An antibody Fv against a peptidase S24/S26 domain protein: a worked example in interface design

The target was a Peptidase S24/S26A/S26B/S26C domain-containing protein from an unclassified gammaproteobacterium, and the sequence used may be a single domain of it. These peptidase families include LexA-type repressors and signal peptidases. The binder was an antibody Fv, a heavy variable domain (H:) paired with a light one (L:). Residues are numbered sequentially along each chain, not by an antibody scheme.

Target sequence: MLNLFQVSGVSMMPSYKPRQYVLSFASRNIKKDDVIVFKDSKNEKFIKRVSWVNNEKFKVQSDNKNYPSVILGKVLETKDIIGKVIFKF

Starting design: VH: EVQLVQSGAEVKKPGASVKVSCKASGYNFLNYFIHWVRQAPGQGLEWMGRIYAEDGETNYAQKFQGRVTMTRDTSISTAYMELSRLRSDDTAVYYCARGIADYWGQGTLVTVSS VL: QSVLTQPPSVSEAPRQRVTISCSGSSSKYDPANVHWYQQLPGKAPKLLIYYVEFRHAGVSDRFSGSKSGTSASLAISGLQSEDEADYYCAAHSFSLGLDVFGGGTKLTVL

In silico complex, binder last:
Amino acid sequence: MLNLFQVSGVSMMPSYKPRQYVLSFASRNIKKDDVIVFKDSKNEKFIKRVSWVNNEKFKVQSDNKNYPSVILGKVLETKDIIGKVIFKF
Amino acid sequence: EVQLVQSGAEVKKPGASVKVSCKASGYNFLNYFIHWVRQAPGQGLEWMGRIYAEDGETNYAQKFQGRVTMTRDTSISTAYMELSRLRSDDTAVYYCARGIADYWGQGTLVTVSS
Amino acid sequence: QSVLTQPPSVSEAPRQRVTISCSGSSSKYDPANVHWYQQLPGKAPKLLIYYVEFRHAGVSDRFSGSKSGTSASLAISGLQSEDEADYYCAAHSFSLGLDVFGGGTKLTVL
């Protein structure tokens, strides 16, 4: 399943700019350096780069080291992954 | 509460080196760049370089290449800037700032006098 | 040669509006990556605006940012005496890993 999202923040610059669109493919088979879309407990969506994976757990990083997200450092669960980013425009 | 606390003022002679520390607290030190910026008396802000705290990778302004070394100690959340072969026009207040510079250290006055 | 050019000073009466410009002179810096800082006398700088238009937490909505072409602008409305300060633009080059500050603008409220 493919999903379309619009980037709204600066935490993934320069790779992803505000108002760009990303196309994701539904998959939970992730590896380090994949860019993914996932949700938190409030159903808010995030775009981030995978920094670490172990079984059903993962961590993420922001590409923008000047404005990183607060979700960095949390151990996240693969069940919350919406998909892997495959294209941007 | 995010804080960046810098080491105290220093007086140096020309030809010496200075090492300024910047201790971070209240946030995840590993996730951010630390920038070093100086300001000579009555002058504007001058970017010197930055370090990524997690891996220690640095980028320096060309003006300081060969004289500046930026390091960090992740065990104590502290960044360092060392400037060598000091001359009188290196007299300035030296600041550290994290990331987008939403937080700045209090500044460290370095005076270089012969 | 300055990479980011600001007027050295601007002045305006209380309760009026002032605009401070920041122009790029190098292809190394993307004007969409301009940030604005306020520096009160004897103090460290404070972030006002990041990435042209986003206001930092706690900054009054009297402060706003915009860009046009290769130039960015900081606007301050409803000027107050406590707005007297130096204002700096800065730009970040993701491709070169370099940052630069503009020369600064002294704002006087007359």

The site was made mostly of loops. One stretch ran from Asn64 through Lys65, Asn66 and Tyr67 to Pro68, with Leu72 and Gly73 close by. Another patch comprised Val10, Met13, Pro14 and Pro18, and Arg19 lay on a strand. The surface was therefore mixed: greasy side chains and prolines, polar asparagines, and two positive charges at Lys65 and Arg19.

In the starting design, the heavy chain covered the first stretch. H:Asn31 and H:Tyr32 touched Pro68, H:Tyr52 lay against Lys65, and the backbones of H:Phe33 and H:Ile100 hydrogen-bonded with those of Lys65 and Asn66. H:His35 also hydrogen-bonded to Asn66. The light chain used L:Tyr50, L:Tyr51, L:Phe54 and L:Phe94 to cover Val10, Met13, Pro14, Asn64 and Tyr67. Every structure and every statement about binding here was computed; nothing was tested in the laboratory.

1. The first candidate carried H:Y32W, in the first heavy-chain loop, and was predicted to strengthen binding. H:Tyr32 had touched only target Pro68, whereas H:Trp32 reached Asn66 and Tyr67 as well. A likely reason is that tryptophan is the more hydrophobic side chain, which suits a nonpolar neighbor such as Pro68. The replacement was kept, giving a new best design so far.

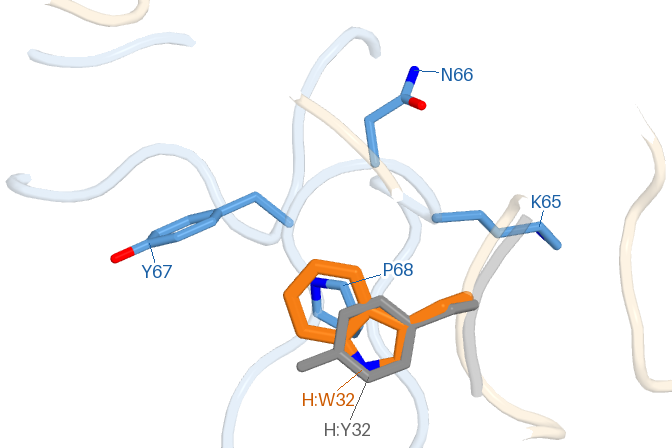
H:Y32W beside target Lys65, Asn66, Tyr67 and Pro68, with the old side chain in gray, the new one in orange and the target's residues in blue. Each close-up shows one of several predicted models, with close polar atoms joined by dashes; only those that persist from model to model count as bonds in the text.

2. Next came H:N31Y, one position earlier in the same loop. Predicted affinity was higher, and the replacement was carried forward. H:Asn31 had already contacted target Pro68 and Leu72; H:Tyr31 held both and added Gly73. Asparagine is small and polar, so the gain probably reflects the larger, aromatic surface that tyrosine offers to Leu72 and its neighbors.

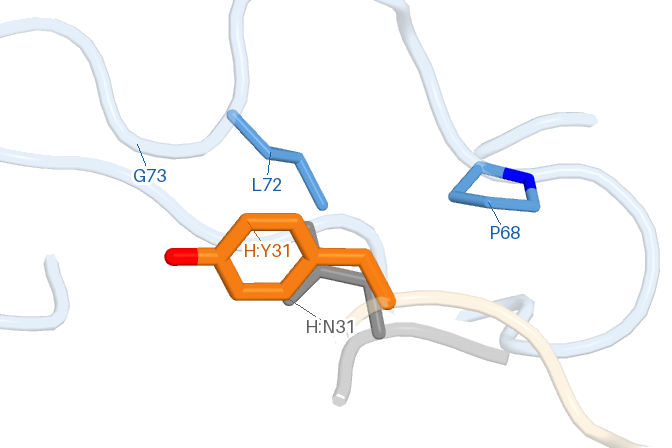
H:N31Y beside target Pro68, Leu72 and Gly73.

3. Two replacements were then made together, H:I100D in the third heavy-chain loop and L:N33D in the first light-chain loop. The pair was expected to reduce affinity, so the best design so far stood. The backbone hydrogen bond between H:100 and target Asn66 survived, as did packing on Asn66, but contact with Tyr67 was lost. L:33 was only marginally in touch with Met13 before and after. The contacts point toward H:100, although this candidate alone could not separate the two changes.

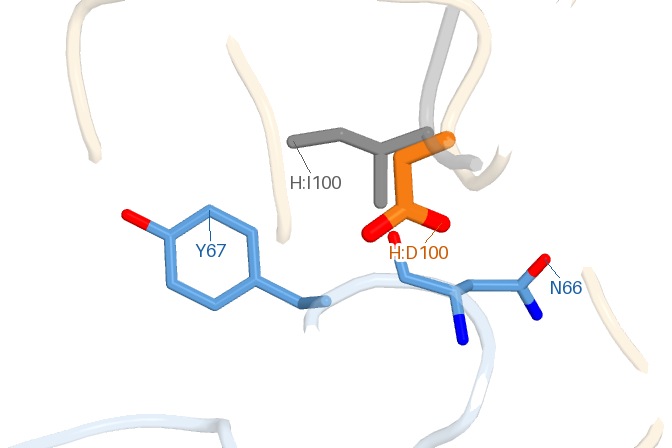
H:I100D beside target Asn66 and Tyr67.

4. H:I100D was tried by itself on the same parent, and it too was predicted to weaken binding; it was set aside. The backbone hydrogen bond to target Asn66 again remained while the contact with Tyr67 disappeared, and H:Trp32 also lost its hold on Tyr67. In this setting, a short, charged aspartate was probably a poor substitute for isoleucine's hydrophobic surface. The replacement was enough to lower the prediction without any change at L:33.

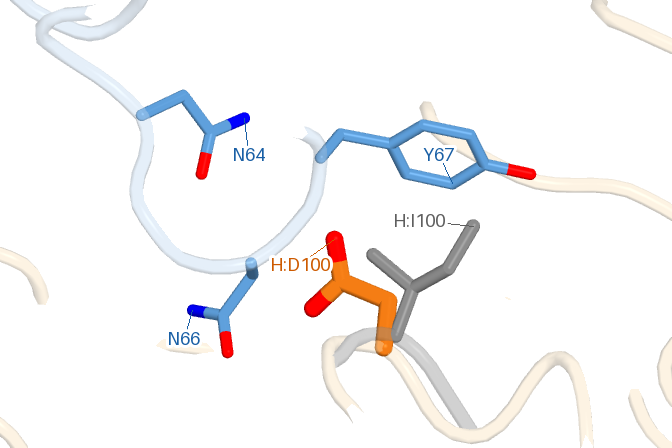
H:I100D, made alone, beside target Asn64, Asn66 and Tyr67.

5. L:Y50G removed a tyrosine side chain from the light-chain framework. Predicted affinity was much lower, and the parent was retained. L:Tyr50 had been lying against target Tyr67. With glycine there, the model no longer gave a reliable placement at the interface, so its new contacts cannot be described. The simplest inference is that glycine, having no side chain beyond a hydrogen, left nothing to cover Tyr67.

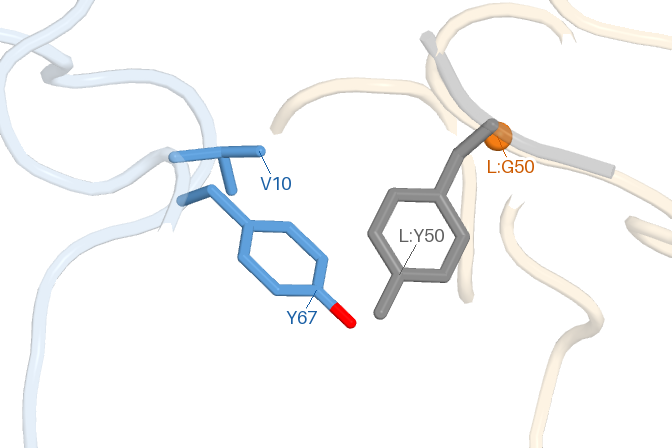
L:Y50G beside target Val10 and Tyr67.

6. H:F33Y added a single hydroxyl group to an aromatic ring in the first heavy-chain loop. Predicted affinity was essentially unchanged, and the best design so far was not replaced. Both side chains packed on target Lys65 and Asn66, and the hydrogen bond to Lys65 came from the binder's backbone in each case. Since the two residues are so alike in size and aromaticity, a neutral result is unsurprising.

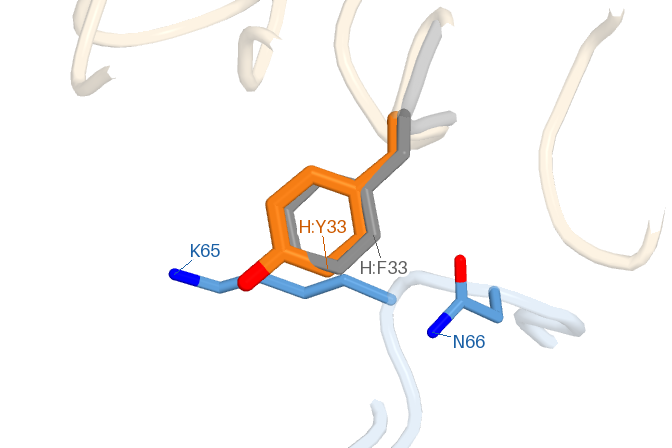
H:F33Y beside target Lys65 and Asn66.

7. The next candidate combined H:W32L/H:F33Y/L:P31K. It was expected to enhance affinity and became the new best design so far. H:Leu32 kept all three of tryptophan's contacts, with target Asn66, Tyr67 and Pro68. H:Tyr33 preserved those of phenylalanine, and H:Arg98 newly touched Pro68. L:31 had no steady contact with the target as either proline or lysine. H:F33Y had been neutral alone, but H:W32L and L:P31K were never tested separately, so the gain belongs to the combination.

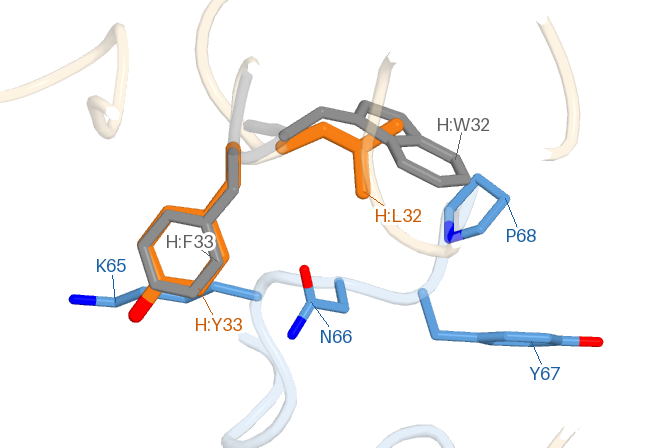
H:W32L and H:F33Y beside target Lys65, Asn66, Tyr67 and Pro68.

8. H:Y52D/H:I100D placed two aspartates in the second and third heavy-chain loops. This candidate was predicted to weaken binding severely and was not adopted. In the parent, H:Tyr52 packed on target Lys65, while H:Ile100 contacted Asn66 and Tyr67 and hydrogen-bonded to Asn66 through its backbone. Neither aspartate could be placed dependably in the new model. Both changes gave up hydrophobic surface, but the result does not show how much each one cost.

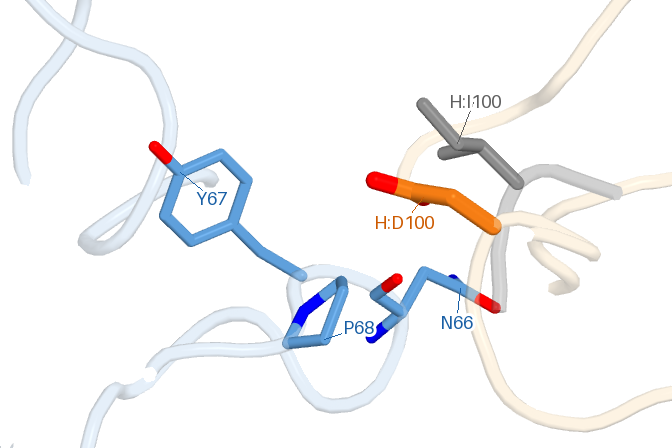
H:I100D, from the candidate that also carried H:Y52D, beside target Asn66, Tyr67 and Pro68.

9. H:Y52D on its own followed. Predicted affinity was again far lower, and the parent stood. On paper the change looked attractive, since it set a negative charge near target Lys65, and the model did show a salt bridge there, with a second from H:Glu54. In exchange, H:Tyr52's packing on Lys65 was gone, along with H:Arg98's contact with Pro68. The new charge pairs presumably did not repay the loss of a large aromatic side chain.

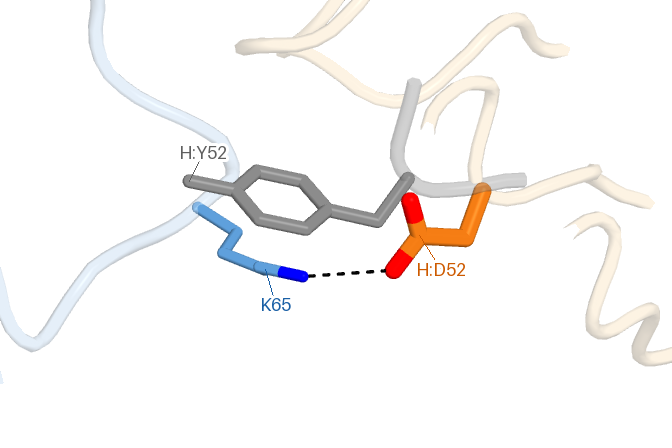
H:Y52D beside target Lys65.

10. A triple candidate, H:Y52D/H:I100D/L:D30A, was also expected to reduce affinity greatly, and it was dropped. None of the three new side chains had a trustworthy position in the model. Before the change, H:Tyr52 and H:Ile100 had made their usual contacts with target Lys65, Asn66 and Tyr67, whereas L:Asp30 had only brushed Lys17. As H:Y52D alone had produced a similarly large drop, it may account for much of this one, but the share of the other two remains unknown.

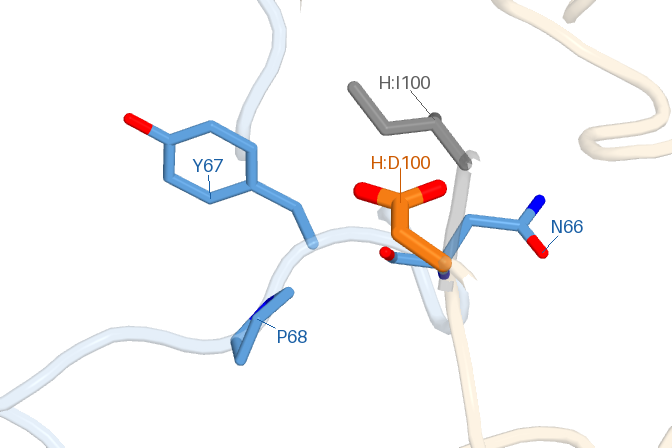
H:I100D, from the candidate that also carried H:Y52D and L:D30A, beside target Asn66, Tyr67 and Pro68.

11. H:Y31K was predicted to weaken binding, so H:Tyr31 stayed. The tyrosine had packed on target Leu72 and Gly73; lysine made only marginal contact with Gln61, Lys65 and Leu72. A new hydrogen bond between L:Tyr50 and Tyr67 did not rescue the prediction. Lysine has no aromatic ring, and its positive charge would probably be unwelcome near the like charge of Lys65.

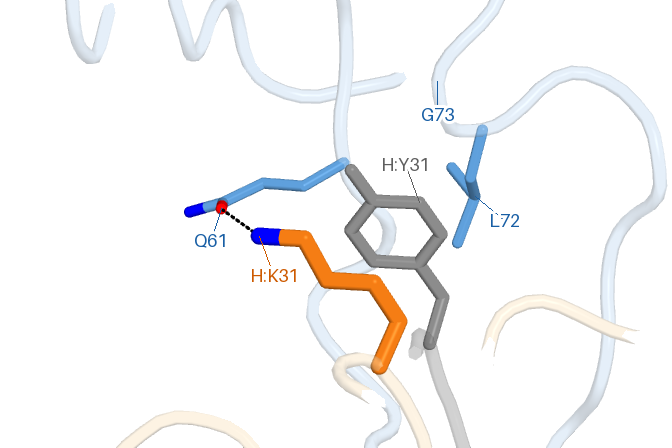
H:Y31K beside target Gln61, Leu72 and Gly73.

12. L:Y50H returned to the framework tyrosine with a smaller aromatic ring. Predicted affinity was lower, and the replacement was not kept. L:Tyr50 had packed on target Tyr67, but L:His50 hardly reached it. Contacts also vanished elsewhere: H:Arg98 with Pro68, H:Ile100 with Tyr67, and the salt bridge between L:Glu53 and Arg19. Histidine's smaller, more polar ring may simply have covered Tyr67 less well.

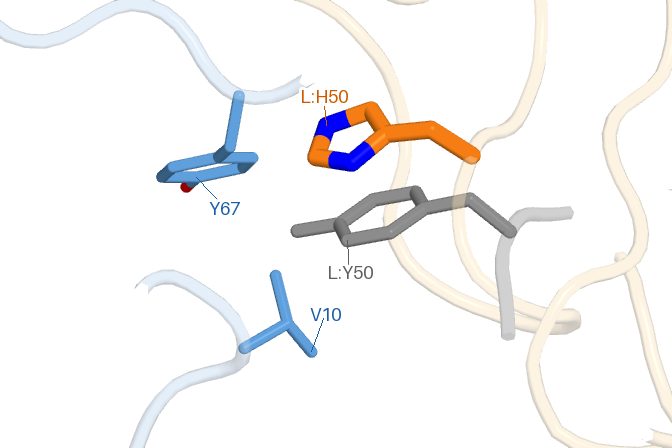
L:Y50H beside target Val10 and Tyr67.

13. L:Y51I, in the second light-chain loop, was expected to reduce affinity by a wide margin, and the parent was kept. L:Tyr51 had packed on target Val10 and Met13 and hydrogen-bonded to Asn64. The model offered no dependable position for isoleucine. Isoleucine is hydrophobic, but it lacks both the ring and the polar hydroxyl of tyrosine, so it probably could not serve the greasy and polar neighbors together.

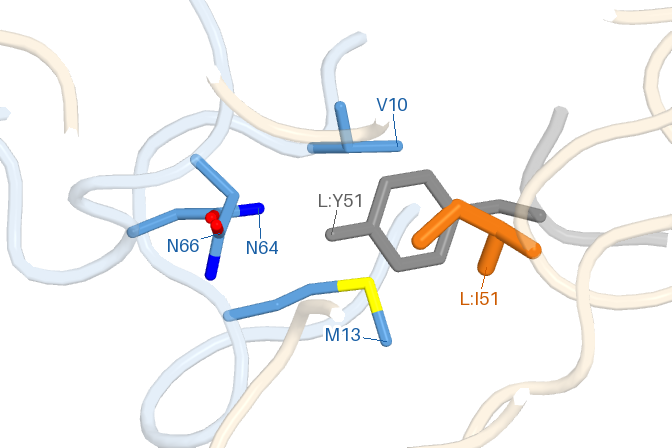
L:Y51I beside target Val10, Met13, Asn64 and Asn66.

14. H:Y33E/L:F54V changed one aromatic residue on each chain. Binding was predicted to be far weaker, and neither replacement was retained. H:Tyr33 had packed on target Lys65 and Asn66, with a backbone hydrogen bond to Lys65, while L:Phe54 had packed on Val10 and Pro18. Neither new side chain was placed with confidence. Two aromatic rings were lost at once, which may explain the drop, but the damage cannot be assigned to either position.

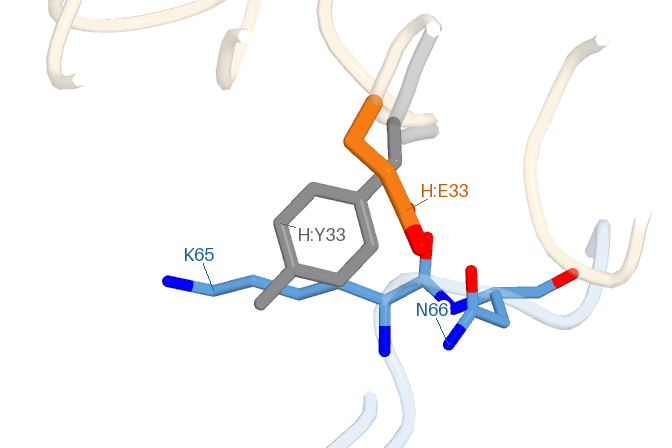
H:Y33E beside target Lys65 and Asn66, with the variant laid onto the earlier design's pose.

15. H:I100D/H:A101G changed two neighboring residues in the third heavy-chain loop. Predicted affinity was higher, and the pair was carried into a new best design so far. H:Asp100 kept the backbone hydrogen bond and packing with target Asn66 but lost Tyr67, just as when H:I100D had been made alone on an earlier parent. H:101 had no steady contact as alanine or glycine. The contacts do not explain the gain. Glycine's flexibility may have helped, but the parent had also changed at H:32, H:33 and L:31, so the cause stays open.

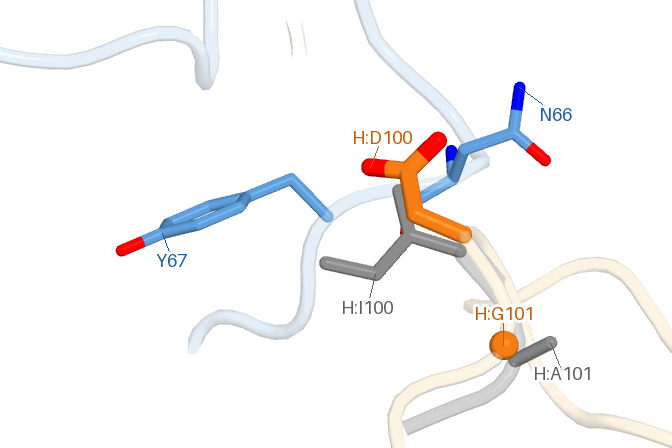
H:I100D and H:A101G beside target Asn66 and Tyr67.

16. H:Y52D was tried once more, now on the updated parent, and was again predicted to weaken binding drastically. H:Tyr52 therefore remained. This time the aspartate both packed on target Lys65 and formed a salt bridge with it, and H:Glu54 added another. Even so, the prediction fell, which fits the earlier inference that charge pairing here does not replace a large aromatic side chain.

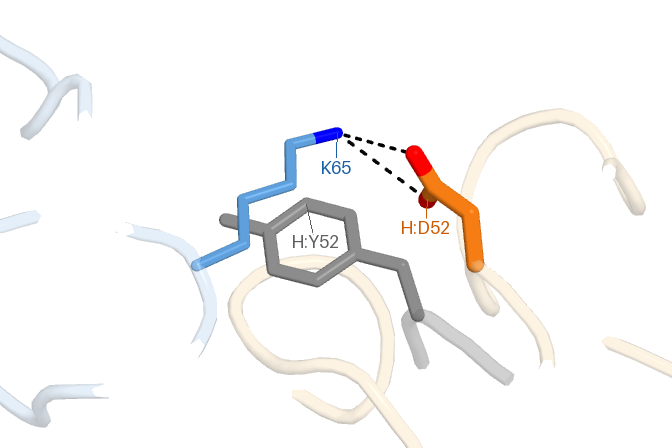
H:Y52D, on the updated parent, beside target Lys65.

17. The last candidate, L:D30A, left predicted affinity about where it was, and the parent was retained. L:30 had no steady contact with the target as aspartate or as alanine. A position so detached from the interface would be expected to matter little.

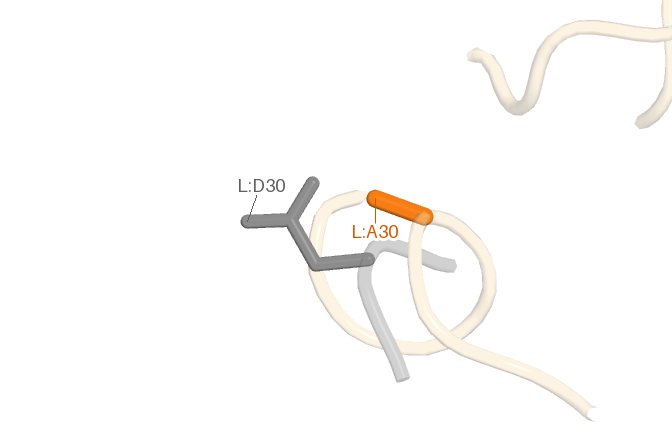
L:D30A, with no target residue close enough to be drawn.

The best design overall was thus the one established by H:I100D/H:A101G. Relative to the start it carried H:N31Y, H:Y32L, H:F33Y, H:I100D, H:A101G and L:P31K, and its predicted affinity was much higher. Its modelled interface deserved moderate confidence.

Final design: VH: EVQLVQSGAEVKKPGASVKVSCKASGYNFLYLYIHWVRQAPGQGLEWMGRIYAEDGETNYAQKFQGRVTMTRDTSISTAYMELSRLRSDDTAVYYCARGDGDYWGQGTLVTVSS VL: QSVLTQPPSVSEAPRQRVTISCSGSSSKYDKANVHWYQQLPGKAPKLLIYYVEFRHAGVSDRFSGSKSGTSASLAISGLQSEDEADYYCAAHSFSLGLDVFGGGTKLTVL

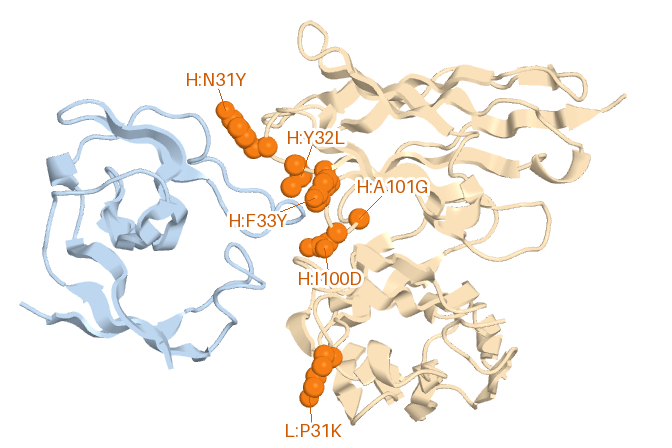
The whole final complex, with the target in pale blue, the binder in pale orange and the side chains that differ from the start as orange spheres.

What this target wanted, according to the predictions, was a broad aromatic and hydrophobic surface with a few well-placed polar contacts. At H:52, tyrosine against target Lys65 was strongly favored; aspartate failed there in every setting, even when it formed a salt bridge. At L:50, a full tyrosine was favored for covering Tyr67, with histidine weaker and glycine much weaker. L:51 also favored tyrosine, which met Val10, Met13 and Asn64 together, over isoleucine.

In the first heavy-chain loop, H:31 favored tyrosine over asparagine or lysine beside Leu72 and Gly73. H:32 suited a hydrophobic side chain near Pro68: tryptophan improved on tyrosine, and leucine was accepted as part of a favorable combination. At H:33, phenylalanine and tyrosine were interchangeable. Glutamate there was tested only alongside a change at L:54, so the preference at both positions is less certain.

H:100 depended on context. Aspartate was unfavorable alone on an earlier parent, yet favorable with glycine at H:101 on a later one. H:His35, L:Glu53 and L:Phe94 contacted Asn66, Arg19 and the Met13 to Pro14 patch respectively, but they were never varied, so their importance is only suggested. The predictions favor keeping the large aromatic residues at H:31, H:52, L:50 and L:51, and they warn against giving up such a residue for a charge pair with Lys65.